Nanobody design against the transcription elongation factor GreA

The starting design was a 123-residue nanobody (VHH) that sat against a patch of strands and loops on GreA, a transcription elongation factor from the Pseudomonas fluorescens group. All structures and binding changes described here were predicted by computation, and none was observed in an experiment.

Target sequence: MTTIAITTRGEKRLKEELAHLKTITLPDIAEKLRTYNIESTEYKSIEEQQGFALGRINGIETTLSAASIIDPSKMSYLNRVTFGATVTVENIDTSEVHQYQIVGDVEADLKTGLIPSSSPLSRALIGKMEGDLAIVNSSDGDIELEILKIEYI

Starting nanobody: QVQLVESGGGLVQAGGSLRLSCAASGFTFSTRAMGWYRQAPGKEREFVAAINWNGRRTYYADSVKGRFTISRDNAKNTVYLQMNSLKPEDTAVYYCAVRWGGFGSSRGLYGYWGQGTQVTVSS

Here is the predicted structure of the unmutated complex.
């Protein structure tokens, strides 16, 4: 049995999505299936939506049942980057400063800086300490990042 | 295997100077922050100075600011501590380390220390 790490925030978000799927999305789909002709293209489209929703429900339930829940706010004793760390980095070439949090793959959101723990960026950061250089290999060449700050929040 | 070997300690009179060296091996030195720590008899190990991977950022404990200078030579895998205007209260075993924590000290899951070098400052 494989344990999946997710943060306390990721667990909350998955539970909220699960509740929405079960109490809003599925009942809405069920009503639509009652109103369309079973042979119509609309009915078949709604059946596909139902399949997707049921698959998503099963996926969330499987994830939550296998999850190891990590609360980053209780890890402030750590001085190195690990799962759950919020890391401020400076790109050596551009001087741009970015902030990322390393989270479970199922809760990642690149738009808000939540990077999956399996990503090349996360792998380069894990194990580093403040003042270290992290090197991220990419198809466009290596990206060099200095670790400026490590927080657990 | 990580190895850190400190040298340059000794007996010196107050007001004198010493330069400590730390030769590092067993890891990629040029990408790691380094630090100096010291431990006087009967006291906890305390932070002295730290330097980032390329040497452009340095940090010092308040008790040593203006007197001590940390530097590094990535070509030689060596970190240095120039200690000037030494005082009897600087007497301690000095350790170099892969940076142990943030500024002011914290615990980490990993930390390699050298065996230390004794600095004794007589009044």
């Amino acid at each position: 049995m494989t344990t999946i790490a997710i943060t306390t925030r990721g667990e909350k978000r998955l539970k909220e999505e699960l509740a929405h799927l079960k109490t809003i999305t599925l009942p809405d789909i069920a009503e639509k299936l009652r109103t369309y002709n079973i042979e119509s293209t609309e009915y078949k489209s709604i059946e596909e939506q139902q399949g997707f929703a049921l698959g998503r429900i099963n996926g969330i339930e499987t994830t939550l049942s296998a999850a190891s829940i990590i609360d980053p706010s209780k890890m402030s004793y750590l001085n190195r980057v690990t799962f759950g760390a919020t890391v401020t980095v400076e790109n050596i070439d551009t001087s741009e400063v970015h902030q990322y949090q390393i989270v479970g793959d199922v809760e990642a959101d690149l738009k808000t800086g939540l990077i999956p723990s399996s990503s090349p960026l996360s792998r380069a950061l894990i194990g580093k300490m403040e003042g270290d250089l992290a090197i991220v290999n990419s198809s466009d060449g290596d990206i060099e990042l200095e670790i400026l700050k490590i927080e657990y929040i | 295997q990580v190895q850190l070997v400190e040298s340059g300690g000794g007996l010196v009179q107050a007001g004198g100077s010493l330069r400590l060296s730390c030769a590092a091996s067993g890891f990629t030195f040029s990408t790691r922050a380094m630090g100096w720590y010291r431990q006087a008899p009967g006291k906890e190990r305390e932070f002295v100075a730290a330097i980032n991977w390329n040497g452009r950022r340095t940090y010092y404990a308040d008790s040593v600011k203006g007197r001590f200078t940390i530097s590094r030579d990535n070509a030689k895998n060596t970190v240095y501590l120039q200690m000037n205007s030494l005082k009897p209260e600087d007497t301690a075993v000095y350790y170099c380390a892969v940076r142990w924590g943030g500024f002011g000290s914290s615990r980490g899951l990993y930390g390699y220390w050298g065996q230390g070098t004794q600095v004794t400052v007589s009044s």

Numbering is sequential along each chain and follows no antibody scheme. In the binder's CDR1, T31 lay against target L133 and shared a backbone hydrogen bond with it, R32 formed a salt bridge with target D132, and A33 rested on target G131 while its backbone bonded to D132. In CDR2, N52 and W53 both met target G131 and hydrogen-bonded to target E146, and R57 paired with target E90 and E146. In CDR3, the backbone of W100 bonded to target N79. All mutations were in the binder, and each candidate was built on the best design so far, called the template.

The first candidate was T31V+N52I+W100Q+L109W. Its predicted grip on GreA was far looser than the starting design's, and it could not be placed reliably on the target. Isoleucine cannot make the hydrogen bond that N52 gave to target E146, and tryptophan added bulk where L109 had only grazed target N79. Either may have mattered, but the mutations were not separated.

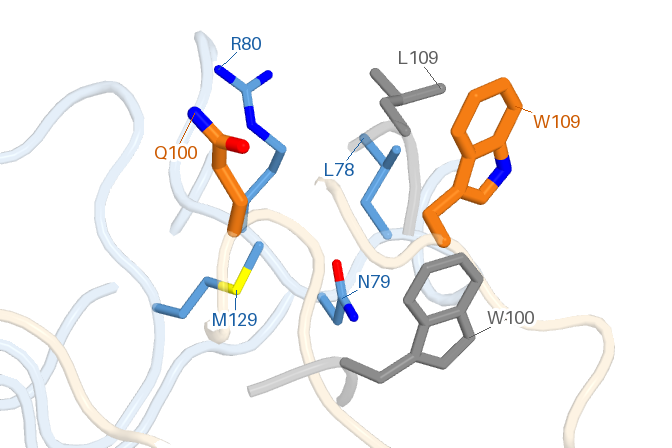
W100Q+L109W overlaid on the template's pose near target L78, N79, R80 and M129, with old side chains gray, new ones orange and target residues blue. Only one of the repeated predictions is pictured each time, with dashes for its possible hydrogen bonds; the text counts only contacts that most of the models share.

By the model's reckoning, T31N+R99K was a weaker binder than the template. T31 had leaned on target L133, and R99 had brushed target M129 and E130. Asparagine lacks threonine's methyl group and may suit a leucine neighbor less well, though there was no dependable pose to check this against.

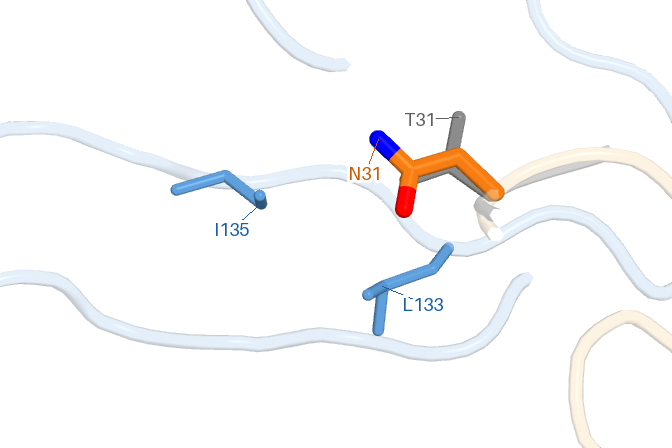
T31N beside target L133 and I135.

With R99K+S106K, the complex was predicted to form less readily, and its geometry was uncertain. S106 had made no lasting contact with GreA. Sharing R99K with the previous candidate hinted that lysine was a poor substitute for arginine near target E130, but that mutation was never tested alone.

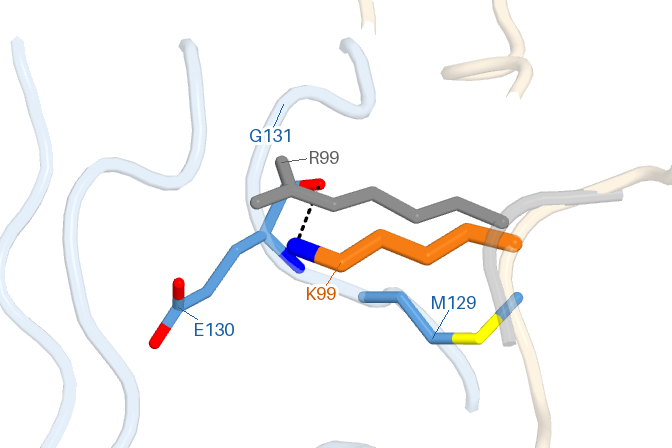
R99K with target M129, E130 and G131.

After A33D+G101R+L109I+G111D, computed binding was greatly reduced, and no clear pose emerged. G101 and L109 had only skimmed target N79, and G111 had no steady partner. A33, however, had fitted against target G131 and D132, where an aspartate would add bulk and bring like charges together. That made it the likeliest culprit, though an unproven one.

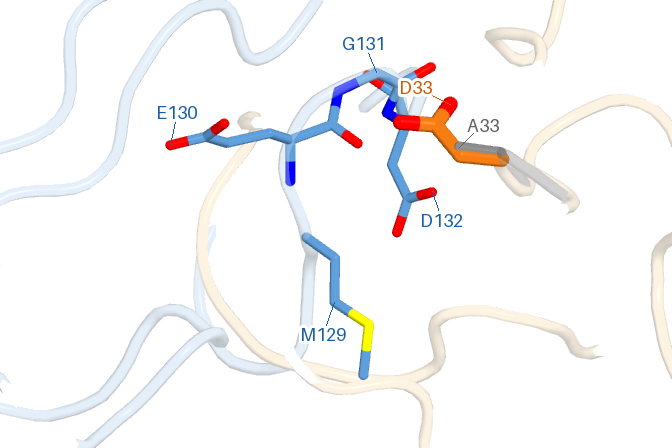
A33D overlaid on the template's pose near target M129, E130, G131 and D132.

For W53Y+V98F, the prediction was that binding went up. Tyrosine kept the backbone hydrogen bond to target G131 and still lay against L133 and E146, but gave up tryptophan's contacts with target I92 and D132 and its hydrogen bond to E146. F98 just reached target M129, whereas valine had no regular contact, and binder W100 now rested on target N79. These contacts alone did not show which mutation helped. The candidate became the template.

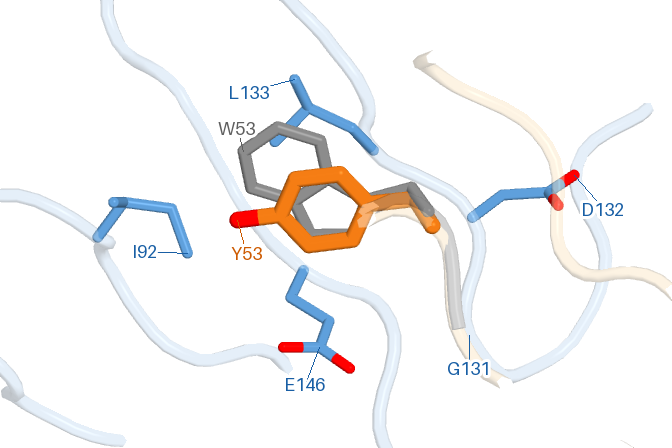
W53Y among target I92, G131, D132, L133 and E146.

N52D sharply weakened predicted binding and left no trustworthy pose. N52 had sat on target G131 and hydrogen-bonded to target E146. Aspartate is nearly the same size, but replaces a hydrogen-bond donor with a negative charge, so an attraction to E146 probably became a repulsion.

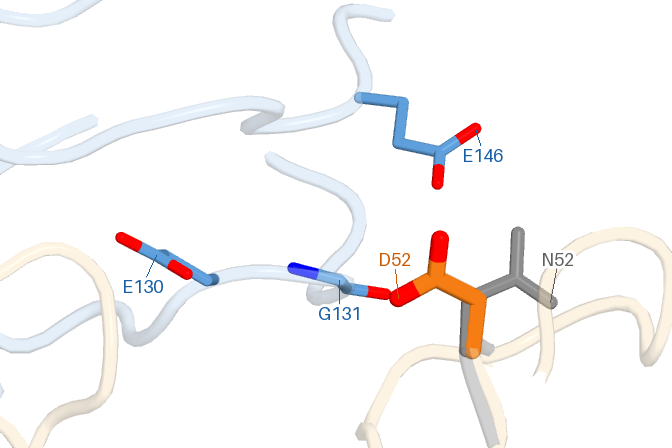
N52D overlaid on the template's pose beside target E130, G131 and E146.

The N52S+Y53W+W100A+G101R candidate had a far looser modelled grip than the template, with no settled placement. Serine may have been too short to reach target E146 as N52 did, and alanine removed the ring that W100 had laid on target N79. Position 53 returned to its starting residue, while G101R put a long, charged side chain near N79. Their separate effects could not be told apart.

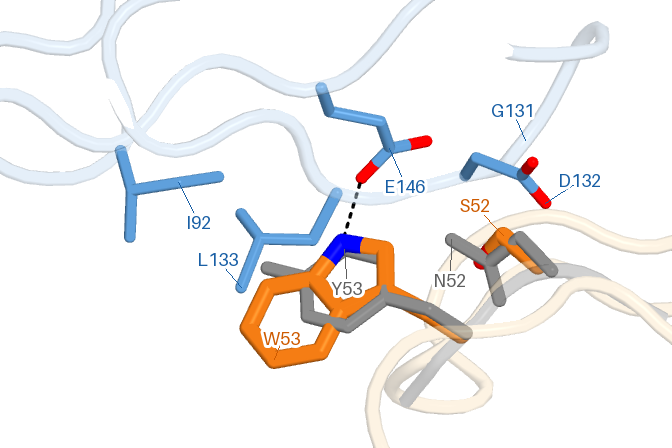
Y53W+N52S with target I92, G131, D132, L133 and E146.

The model judged F103L to be about as good a binder as the template. Neither side chain made lasting contact with GreA, which fitted the result. Elsewhere, binder R99 lost its packing and salt bridge with target E130 at no evident cost. The template kept F103.

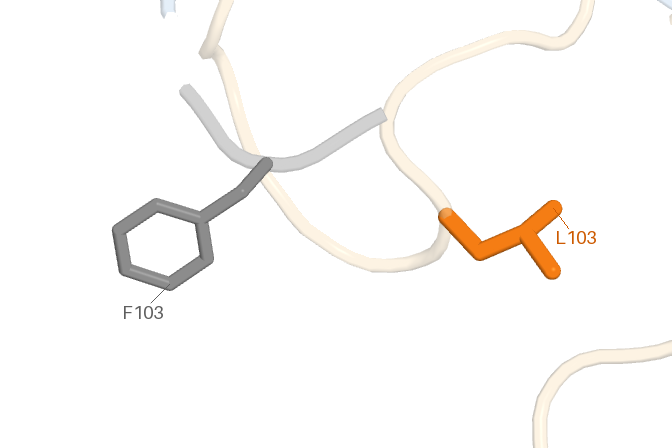
F103L with the earlier binder overlaid on the new pose and no target residue near enough to draw.

With T31I+A33D+N52Y+R57S, the complex was expected to form much less readily, and the nanobody had no convincing position. Every replaced residue had been part of the interface. Serine could not maintain R57's salt bridges to target E90 and E146, while aspartate and tyrosine may have crowded target G131. Isoleucine's effect beside target L133 was hidden among these changes.

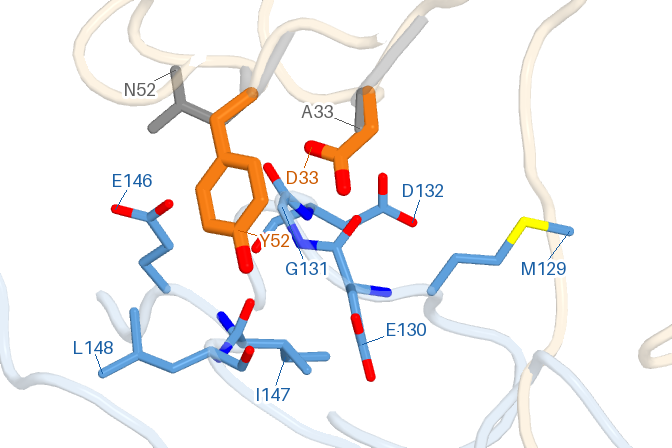
N52Y+A33D overlaid on the template's pose near target M129 to D132 and E146 to L148.

After Y53W alone, computed binding was essentially unchanged. Tryptophan regained its contacts with target I92 and D132 and its hydrogen bond to target E146, while binder R99 lost its salt bridge to target E130. Either aromatic residue apparently served. Since this candidate differed from the start only by V98F, that mutation probably accounted for the earlier gain. Y53 stayed in the template.

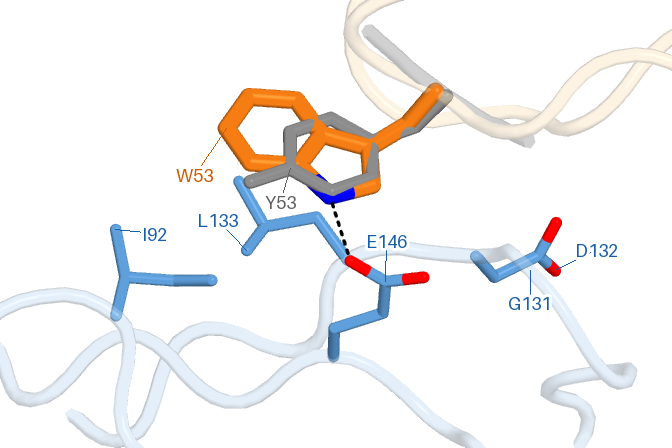
Y53W among target I92, G131, D132, L133 and E146.

For N52E, the model's call was that binding went steeply down, and it offered no reliable pose. Like aspartate, glutamate would face target E146 with a negative charge and no hydrogen to donate. Two acids of different lengths had now fared badly here, suggesting that the neutral amide of N52 mattered.

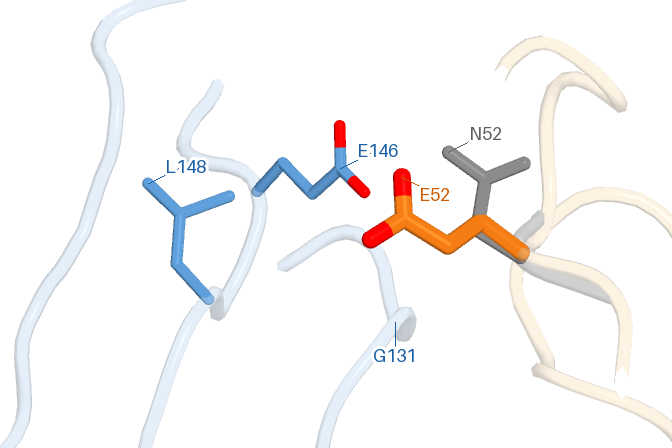
N52E overlaid on the template's pose beside target G131, E146 and L148.

A33D+N52Y severely weakened predicted binding, leaving the arrangement of the complex unresolved. The pair was thus damaging even without T31I and R57S. Both original residues had nestled against target G131, whose lack of a side chain allows a close approach, and larger replacements may not have fitted.

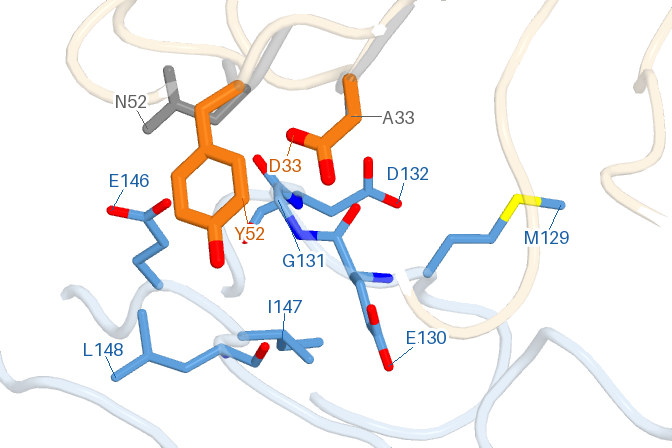
A33D+N52Y overlaid on the template's pose around target G131, D132, E146 and their neighbors.

The W100D candidate's predicted grip was tighter than the template's. Tryptophan had rested on target N79, whereas aspartate hardly reached it, and binder R32 now lay close to the like-charged target R80. These contacts did not explain the gain, although a negative charge may have suited the neighborhood of R80. W100D was carried into the template alongside W53Y+V98F.

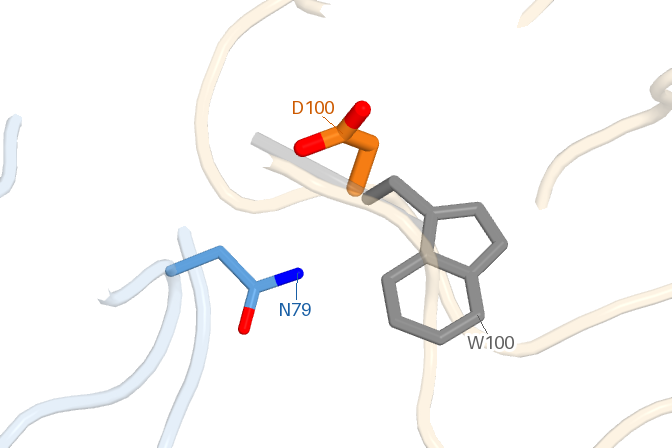
W100D next to target N79.

In the model's estimate, Y53M made a far weaker binder than the template, with no well-defined pose. Y53 had lain against target L133 and E146 while its backbone bonded to target G131. Methionine is hydrophobic but flexible, so the flat, rigid ring common to tyrosine and tryptophan was probably what this surface favored.

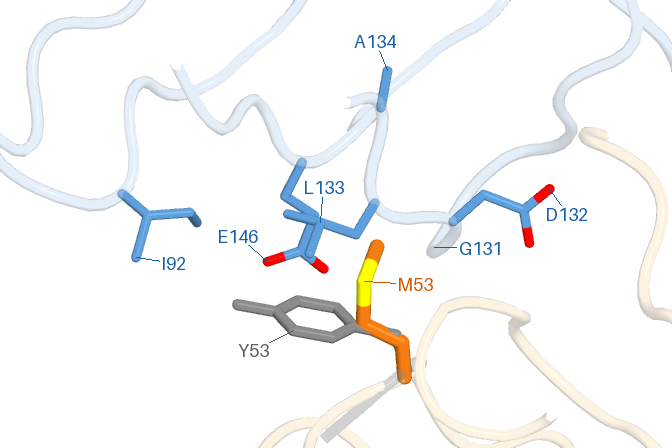
Y53M overlaid on the template's pose among target I92, G131 to A134 and E146.

With Y53R, the complex was predicted to form far less readily. The nanobody took a different pose, in which R53 formed salt bridges with target D93 and E144 and hydrogen bonds with target D142 and E144. These replaced tyrosine's contacts with target G131, L133 and E146, and apparently did not make up for leaving the original arrangement.

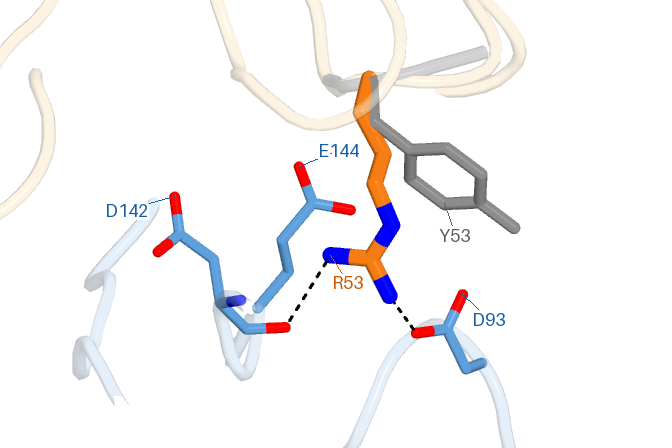
Y53R with the earlier binder overlaid on the new pose, near target D93, D142 and E144.

After T31H+R32T+R107Y+L109D, computed binding improved. H31 kept the backbone bond and packing with target L133 and also reached target I135. T32 gave up arginine's salt bridge to target D132, but removed a positive charge from beside target R80. Binder D100 now formed a salt bridge with R80, and both D100 and R99 settled against target M129. Y107 and D109 had no stable contacts, where R107 had grazed target Y77 and the L109 backbone had bonded to target N79. Broader packing and a better charge balance were plausible reasons, but no single mutation could be credited. All four were kept.

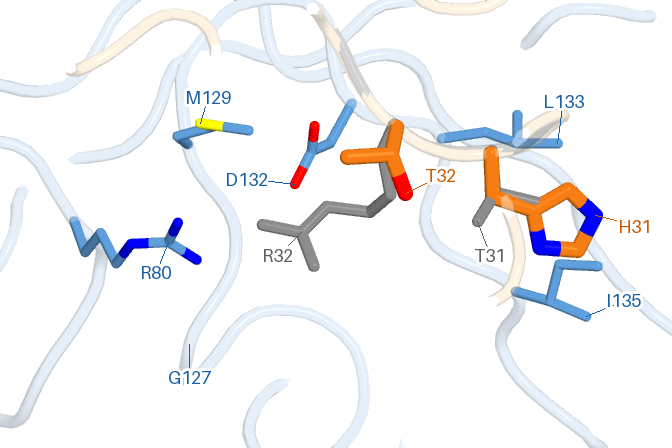
T31H+R32T with target R80, G127, M129, D132, L133 and I135.

That candidate was the best overall. It carried T31H+R32T+W53Y+V98F+W100D+R107Y+L109D, was predicted to bind far better than the start, and had a confidently modelled interface.

Final nanobody: QVQLVESGGGLVQAGGSLRLSCAASGFTFSHTAMGWYRQAPGKEREFVAAINYNGRRTYYADSVKGRFTISRDNAKNTVYLQMNSLKPEDTAVYYCAFRDGGFGSSYGDYGYWGQGTQVTVSS

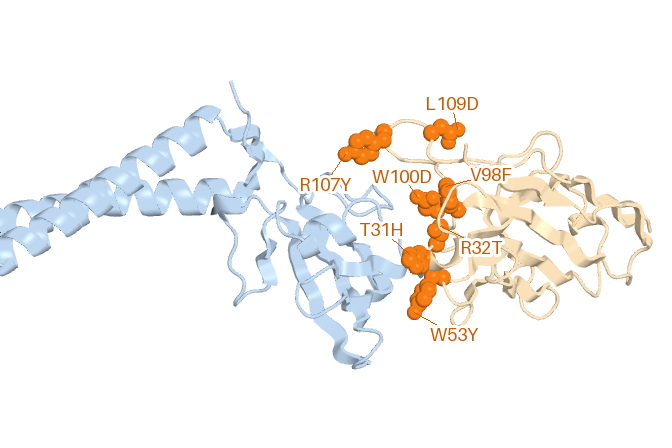
The whole final complex, with GreA pale blue, the nanobody pale orange and side chains that differ from the start as orange spheres.

The predictions favored a binder that paired its backbone with target G131 and L133, through positions 53 and 31, and fitted closely around them. That meant an aromatic residue, tyrosine or tryptophan, at 53 and asparagine at 52 to hydrogen-bond with target E146. Every template also retained a small alanine at 33 and an arginine at 57 facing target E90 and E146, though neither was changed alone. Around this core, the best design had H31 against target L133 and I135, F98, R99 and D100 against target M129, and D100 paired with target R80, with a neutral residue nearby at 32.

The predictions argued against acids at binder position 52, against methionine or arginine in place of the ring at 53, and against A33D together with N52Y. Lysine at 99 was suspect on weaker evidence. The predicted gains came from preserving the close fit around target G131 and E146 while adjusting packing and charge at its margins.